# Mutating a nanobody against a NADAR domain-containing protein

The surface this nanobody covers on its target, a NADAR domain-containing protein, centres on a proline and a leucine exposed on a short helical stretch. An acidic loop leads into this nonpolar patch, a histidine and a lysine follow it, and a strand from near the N-terminus runs close by. Every structure and outcome described here is computed, and none comes from a measurement.

Target sequence: MSEAEQQRFTFFWQAHSPFSQWHPSDFTVDGVRYVCAEQYMMAGKARLFGDNEALASILSSKSPKTHKALGRKVRDFDNTRWEKARERIVYEGNRAKFTQSPELLKALLATAGTELVEASPVDRIWGVGLDEEDPRILHPAKWRGLNLLGKVLTKLREDLLAEGVTEASSAES

Starting nanobody: DVQLVESGGGLVQPGGSLRLSCAASESIFNKKLMAWYRQGPGEQRELVAVISSKGETDYADSVKGRFTISRDNAKNMVYLLMSNLRPEDTAVYYCNRVQSDPWGQGTQVTVSS

A model of the two together, with the target as the first chain:
């Protein structure tokens, strides 16, 4: 890829976007119900480090702000282990989120042909550290963040397309 | 029915200057990243310069230091001041909102002795 005009992006940020970890979304994984992807991610963090008290608190809360705060208190936290697991955990949660809602699935598949980008001016891990009105956002070499959420969602969309998942095929199951 | 009108192109000698203008409809222009692109003979369209509604800019390396993008939000106008033009700057120049599909007719810039 040489220039931004040759690569198209779908920018998203904040809870009103279906692609945000904070977007209200009901889904079930292994018999446990979640109210947003943030809750799944923080529950996965608590499971990874064996903190059953944090896990119980995360699962009993409905607020993504509270989920994030509780995730910061997970005991026996090891950043290296988290960094190795976090993308898989976020992928798993979002796969359930997007495949268990026809409306959310439609929204994800409609981004085909683009790279999803979390245009957060403040998040340099999951987003790019730039808002969508910053001209630098068009050049990945100038991003100030890793865009891990955008990368995970783009991979998820591509995986679902390769598996032949469509809005109609999910309804036939 | 798309209201993107580029103008100001023409024939110019190497080292010369031109100022391109773009009139855009309010719906295309308002609070959006606006850009100039160019397409040379047999080439794909490439991004040349970008400007935010607040006047922040970014340029392709090939034109940095020679071209200046500007905008007039009250008039829904975008401009490209091109200086020290080279034969490789020969192209049809287009303006648009970033990542928008409808294109205007463009304006031809030819740099030739």
């Amino acid at each position: 890829m040489s220039e931004a005009e040759q690569q198209r992006f779908t920018f998203f940020w904040q809870a009103h976007s279906p692609f945000s970890q904070w977007h209200p979304s009901d889904f079930t994984v292994d018999g446990v119900r979640y109210v947003c992807a943030e809750q799944y991610m923080m529950a996965g963090k608590a499971r990874l480090f064996g903190d059953n008290e944090a896990l119980a608190s995360i699962l009993s809360s409905k607020s993504p702000k509270t989920h994030k705060a509780l995730g910061r208190k997970v005991r026996d936290f090891d950043n290296t282990r988290w960094e190795k697991a976090r993308e898989r955990i976020v992928y798993e949660g979002n796969r359930a989120k997007f495949t268990q809602s026809p409306e959310l699935l439609k929204a994800l598949l409609a981004t085909a042909g683009t790279e999803l980008v979390e245009a957060s001016p403040v998040d340099r891990i999951w987003g790019v550290g730039l808002d969508e009105e910053d001209p630098r956002i068009l050049h990945p070499a100038k991003w100030r963040g890793l865009n891990l959420l955008g990368k995970v969602l783009t991979k998820l969309r591509e995986d679902l397309l390769a598996e032949g998942v469509t809005e109609a095929s999910s309804a036939e199951s | 029915d798309v209201q993107l009108v580029e103008s100001g192109g023409g024939l110019v000698q190497p080292g010369g200057s031109l100022r391109l203008s773009c009139a855009a409809s309010e719906s295309i222009f308002n609070k959006k990243l606006m850009a100039w692109y160019r397409q040379g003979p047999g080439e794909q369209r490439e991004l040349v310069a970008v400007i935010s509604s607040k006047g922040e800019t970014d340029y392709a390396d090939s034109v940095k230091g020679r071209f200046t993008i500007s905008r007039d939000n009250a008039k829904n106008m975008v401009y490209l001041l091109m200086s020290n033009l080279r034969p490789e700057d020969t192209a049809v120049y287009y303006c648009n909102r970033v990542q928008s599909d409808p294109w205007g007719q463009g304006t031809q810039v030819t740099v030739s002795s």

Residues are numbered sequentially along each chain, without an antibody numbering scheme. In the starting model, the binder's Leu33 (CDR1), Val50 (CDR2) and Val98 (CDR3) cover the patch formed by target Pro135 and Leu138. Binder Asp58 hydrogen-bonds to target His139 and forms a salt bridge with Lys142. Along the strand, binder Gln99 meets target Phe9, and binder Asp101 pairs with target Arg8. Each step mutates the running best, beginning with this design.

## Step 1: Ser52→Gly + Ser100→Ala

The Ser52→Gly + Ser100→Ala variant is predicted to be beneficial. In CDR2, Ser52 rests against target Pro135, whereas glycine only grazes Pro135 and Glu133. In CDR3, Ala100 loses the serine's faint contact with target Arg8. Binder Leu33 gains contact with target Asp134, so removing a side chain may let the surfaces settle closer, though neither mutation is tested alone. Both are carried forward.

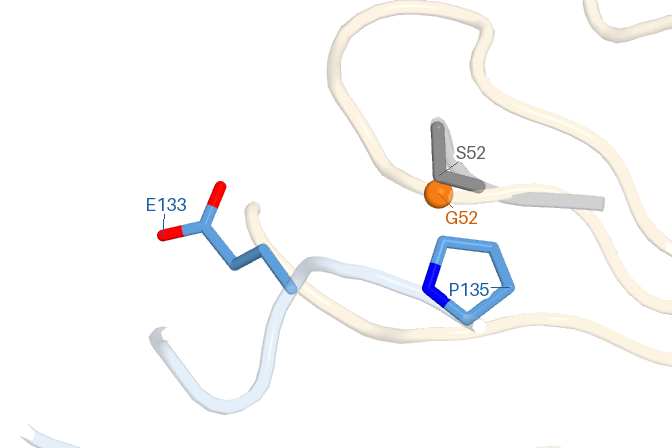
Ser52→Gly beside target Glu133 and Pro135, with the old side chain in gray, the new residue in orange and the target's residues in blue. In every panel, a dashed line is a polar contact in that particular model; the text counts only contacts that most of the models share.

## Step 2: Lys31→Asp + Ser53→Gln

Introducing Lys31→Asp + Ser53→Gln sharply decreases predicted affinity. Both original residues meet target Glu133, Lys31 in CDR1 by packing and Ser53 in CDR2 through a hydrogen bond. The variant cannot be placed reliably on the target, so any explanation is an inference: aspartate brings negative charge toward an acidic loop, and glutamine may be too long to keep serine's bond. Neither is kept.

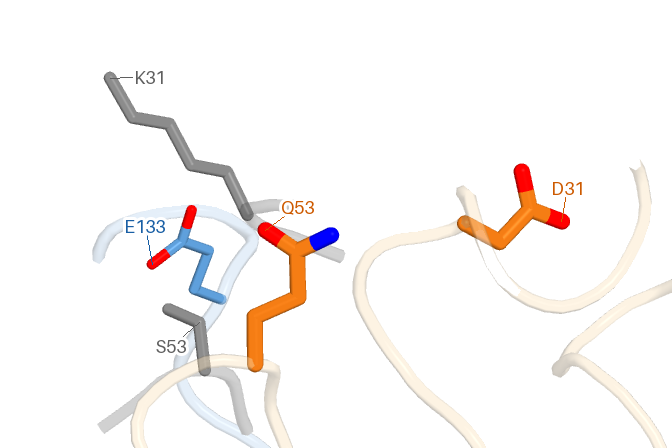
Ser53→Gln and Lys31→Asp near target Glu133.

## Step 3: Lys31→Arg + Gly52→Trp + Gln99→Asp

The binder with Lys31→Arg + Gly52→Trp + Gln99→Asp is a far weaker predicted hit than the running best, and its position is uncertain. Arginine preserves the charge near target Glu133, but tryptophan adds great bulk beside target Pro135. Aspartate, shorter than glutamine and lacking its amide donor, may lose the hydrogen bond to the backbone of target Phe9. The running best stands.

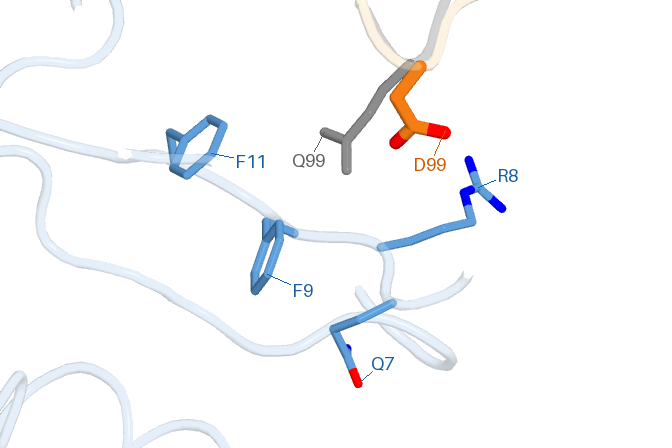
Gln99→Asp, laid onto the earlier design's pose, with target Gln7, Arg8, Phe9 and Phe11.

## Step 4: Leu33→Phe + Asp58→Asn

For Leu33→Phe + Asp58→Asn, the computed verdict is strongly detrimental. Binder Leu33 sits centrally, against target Glu132 through Pro135 and Leu138, where a rigid ring may not fit. Asparagine keeps the shape of Asp58 but removes the charge that pairs with target Lys142. No dependable complex emerges to separate these possibilities, and both mutations are dropped.

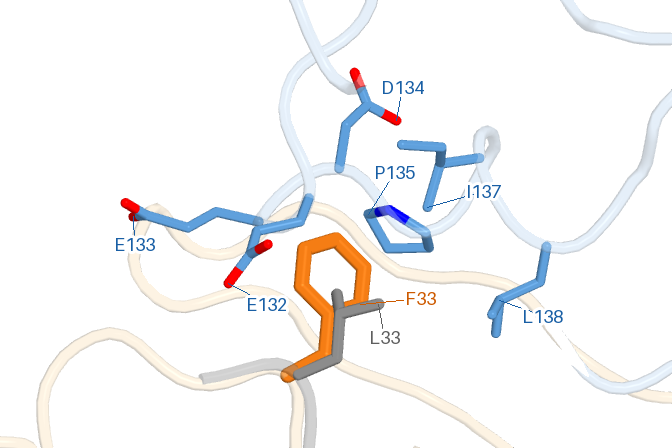
Leu33→Phe, laid onto the earlier design's pose, with target Glu132 through Pro135, Ile137 and Leu138.

## Step 5: Leu33→Asn + Thr57→Asp

Introducing Leu33→Asn + Thr57→Asp greatly lowers expected affinity and leaves the binding geometry unresolved. Asparagine is close to leucine in size, but would bury a polar amide against target Pro135 and Leu138. Thr57 in CDR2 only brushes Pro135, although an added negative charge could be costly near this acidic surface. The variant is set aside.

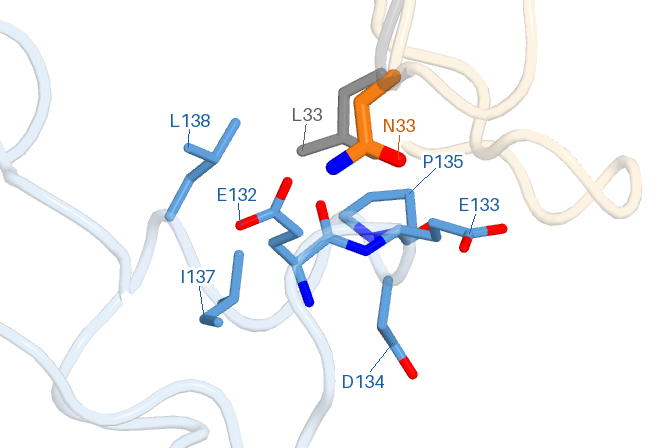
Leu33→Asn, superimposed on the earlier design's pose, with target Glu132 through Pro135, Ile137 and Leu138.

## Step 6: Val50→Tyr + Ile51→Leu

With Val50→Tyr + Ile51→Leu, the binder is predicted to be much weaker than the running best. In CDR2, Val50 fits against target Pro135 and Leu138, while Ile51 hardly reaches Pro135. The variant has no trustworthy placement. Tyrosine plausibly overfills the space that valine occupies, though the leucine could also alter the local fold. Neither goes forward.

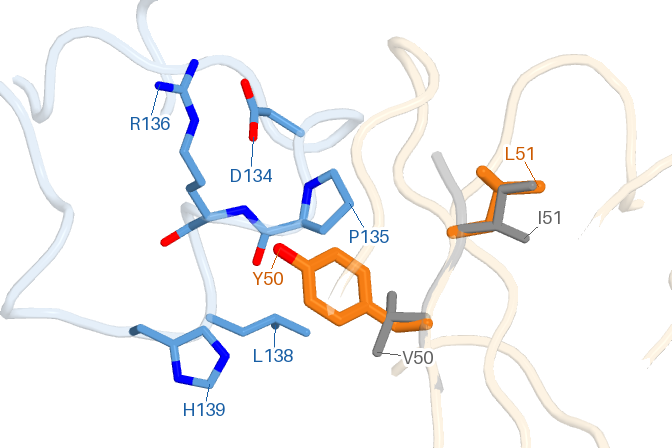
Val50→Tyr and Ile51→Leu, laid onto the earlier design's pose, with target Asp134, Pro135, Arg136, Leu138 and His139.

## Step 7: Glu56→Met + Gln99→Ser

The Glu56→Met + Gln99→Ser variant is computed to be strongly detrimental. Glu56 in CDR2 lies on target Pro135, close to the like charge of Asp134; methionine contacts both without that repulsion. In CDR3, however, Ser99 loses the hydrogen bond to the backbone of target Phe9 and most of the packing against that residue. This loss looks the likelier cause, but the mutations are tested, and discarded, together.

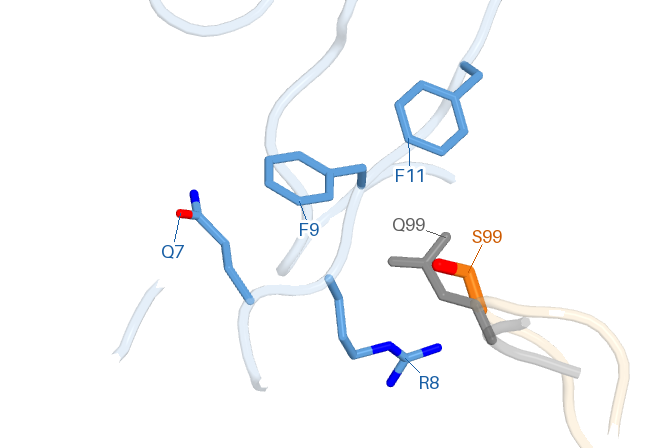
Gln99→Ser beside target Gln7, Arg8, Phe9 and Phe11.

## Step 8: Ile51→Arg + Gly52→Tyr + Asp58→Glu

Introducing Ile51→Arg + Gly52→Tyr + Asp58→Glu into CDR2 cuts predicted affinity steeply, and no convincing complex forms. Arginine puts a charge at a position that usually faces the nanobody's core, and tyrosine may crowd target Pro135. Glutamate keeps the negative charge, but its extra length could misalign it with target His139 and Lys142. The running best is unchanged.

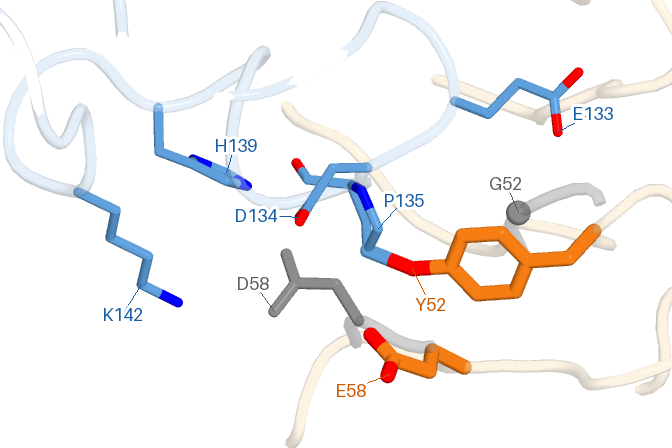
Gly52→Tyr and Asp58→Glu with target Glu133, Asp134, Pro135, His139 and Lys142.

## Step 9: Glu56→Thr + Asp58→Pro

The binder carrying Glu56→Thr + Asp58→Pro is a far weaker modelled hit than the running best, with no settled orientation. Threonine removes the like charge near target Asp134. Proline, though, cannot reproduce aspartate's bonds to target His139 and Lys142, and it may distort the binder's backbone. Both mutations are left behind.

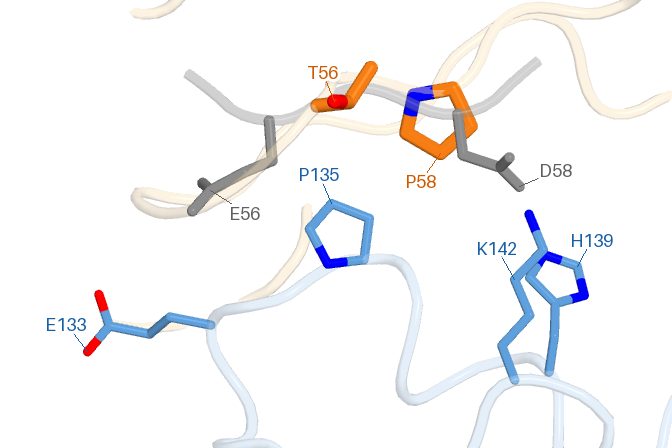
Asp58→Pro and Glu56→Thr with target Glu133, Pro135, His139 and Lys142.

## Step 10: Lys31→Asp + Ser53→Lys + Asp58→Tyr

The prediction for Lys31→Asp + Ser53→Lys + Asp58→Tyr is strongly detrimental. Lys53 could in principle pair with target Glu133, but there is no reliable structure to show it. The variant replaces a serine already bonded to that glutamate, adds an acid nearby and removes the charged partner of target Lys142. Any of these could contribute, and none is kept.

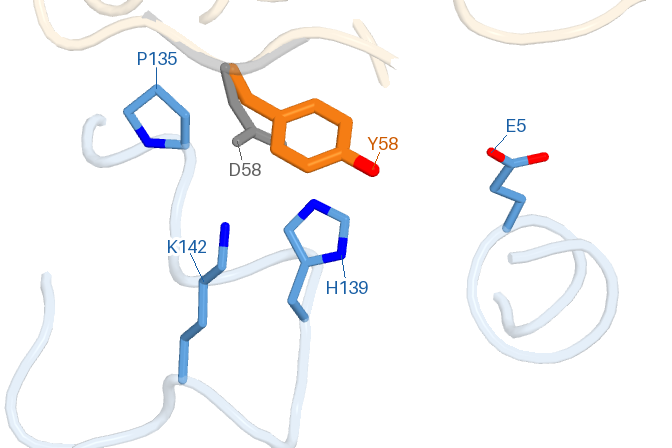
Asp58→Tyr, laid onto the earlier design's pose, with target Glu5, Pro135, His139 and Lys142.

## Step 11: Glu56→Leu + Asp101→Glu

Introducing Glu56→Leu + Asp101→Glu increases predicted affinity. Leu56 lies against target Asp134 and Pro135, replacing a repulsive charge with nonpolar packing. In CDR3, Asp101 has already lost its starting salt bridge in the running best, and Glu101 makes no lasting contact either. Leucine is therefore the more plausible contributor, which also fits the suspicion that Ser99 causes the loss in step 7. Both mutations join the running best.

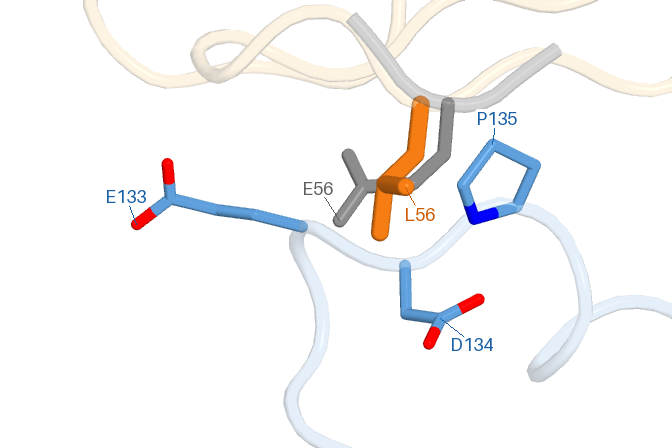
Glu56→Leu beside target Glu133, Asp134 and Pro135.

## Step 12: Asn30→Gly + Lys31→Ile + Lys54→Arg

The binder with Asn30→Gly + Lys31→Ile + Lys54→Arg is a stronger predicted hit than the running best. In CDR2, Lys54 only skims target Glu133, whereas arginine lies against it and forms salt bridges with both Asp131 and Glu133. Its broad guanidinium group is well suited to spanning neighbouring carboxylates.

In CDR1, position 30 has no stable target contact before or after, and Ile31 gives up a marginal one with Glu133. The unchanged binder Lys32, however, now contacts target Glu132 and Glu133 and forms a salt bridge with Glu132. The gain may come from the arginine, a shift in CDR1, or both. All three mutations are carried forward.

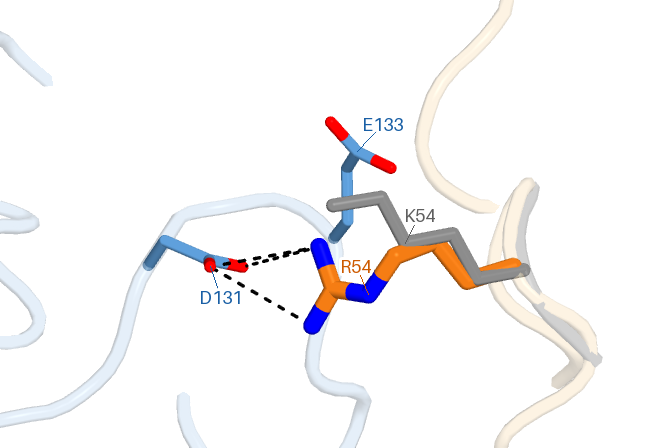
Lys54→Arg with target Asp131 and Glu133.

## Step 13: Leu56→Ile + Asp58→Trp + Val98→Phe

The Leu56→Ile + Asp58→Trp + Val98→Phe variant is predicted to be highly detrimental, and its placement is unreliable. Isoleucine changes the branching against target Asp134 and Pro135, while tryptophan removes the charge facing target Lys142. Phenylalanine may be too large for valine's place against target Leu138. The running best stays.

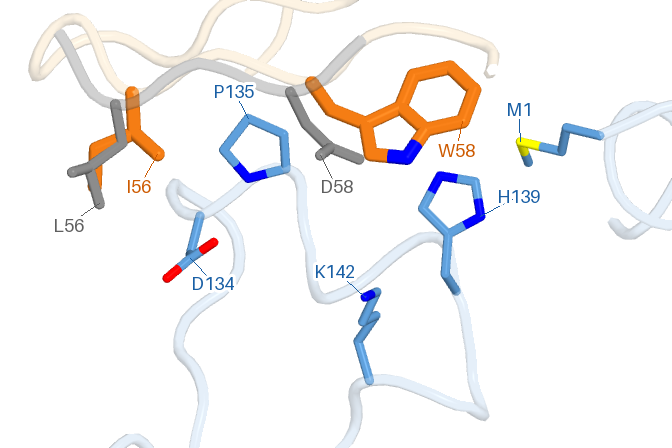
Asp58→Trp and Leu56→Ile with target Met1, Asp134, Pro135, His139 and Lys142.

## Step 14: Leu33→Asn + Val50→Leu

Introducing Leu33→Asn + Val50→Leu greatly decreases computed affinity, leaving no well-defined complex. Both original residues cover target Pro135 and Leu138, so making one polar and the other larger probably spoils a close nonpolar fit. Asn33 also accompanies a large loss in step 5, though it is not isolated in either case. Neither mutation is retained.

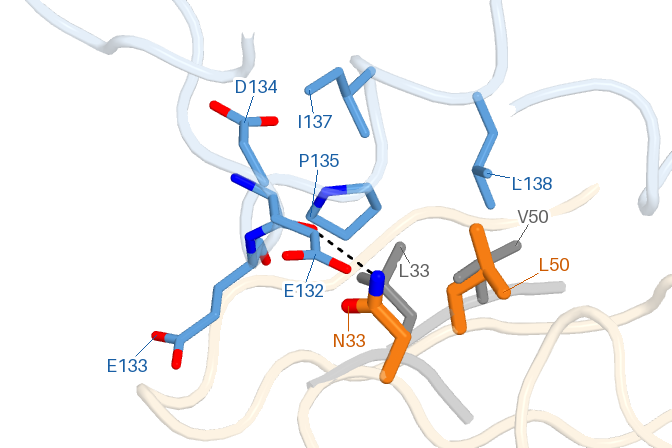
Leu33→Asn and Val50→Leu with target Glu132 through Pro135, Ile137 and Leu138.

## Step 15: Asp58→Ser + Glu101→Asp

With Asp58→Ser + Glu101→Asp, the binder is a weaker predicted hit than the running best. Ser58 still rests on target Pro135 but loses the hydrogen bond to His139 and the salt bridge with Lys142. The restored Asp101 only just reaches target Arg8. The lost polar contacts are the likelier explanation, and the variant is not adopted.

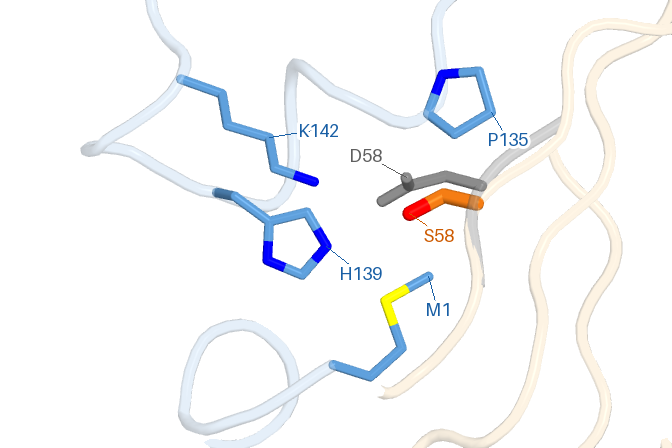
Asp58→Ser with target Met1, Pro135, His139 and Lys142.

## The resulting design

The overall best is the design from step 12, carrying Asn30→Gly + Lys31→Ile + Ser52→Gly + Lys54→Arg + Glu56→Leu + Ser100→Ala + Asp101→Glu. It is predicted to be far better than the starting nanobody, and its interface is modelled with confidence.

Final sequence: DVQLVESGGGLVQPGGSLRLSCAASESIFGIKLMAWYRQGPGEQRELVAVIGSRGLTDYADSVKGRFTISRDNAKNMVYLLMSNLRPEDTAVYYCNRVQAEPWGQGTQVTVSS

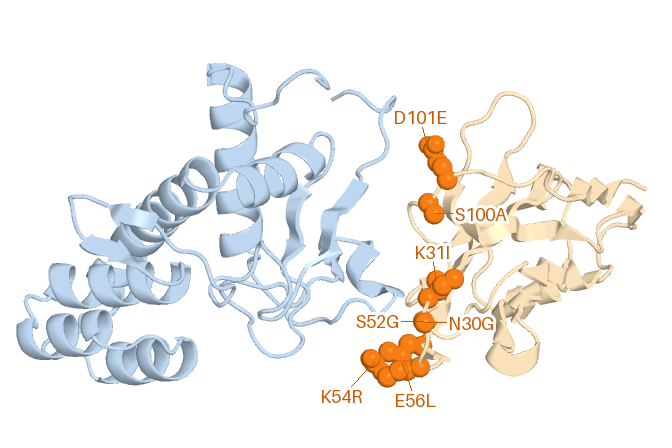
The whole final complex, with the target in pale blue, the binder in pale orange and the side chains that differ from the start as orange spheres.

## What this target wants from a binder

Because every step combines mutations, the preferences of single positions remain inferences. Over target Pro135 and Leu138, the predictions favor modestly sized aliphatic side chains: binder Leu33, Val50 and Val98, with Gly52 leaving room and Leu56 extending the cover toward target Asp134.

Around this centre, they favor complementary polar groups. Binder Lys32 and Arg54 supply positive charge to the acidic loop, and Ser53 hydrogen-bonds to target Glu133. Negative charge belongs at binder Asp58, facing target His139 and Lys142; every variant that replaces it fares worse. Binder Gln99 holds the strand at target Arg8 and Phe9, and both variants that shorten it fare far worse.

The predictions disfavor designs with aromatic bulk at binder positions 33, 50, 52, 58 or 98, a polar residue at 33, or added acids near the target's acidic loop.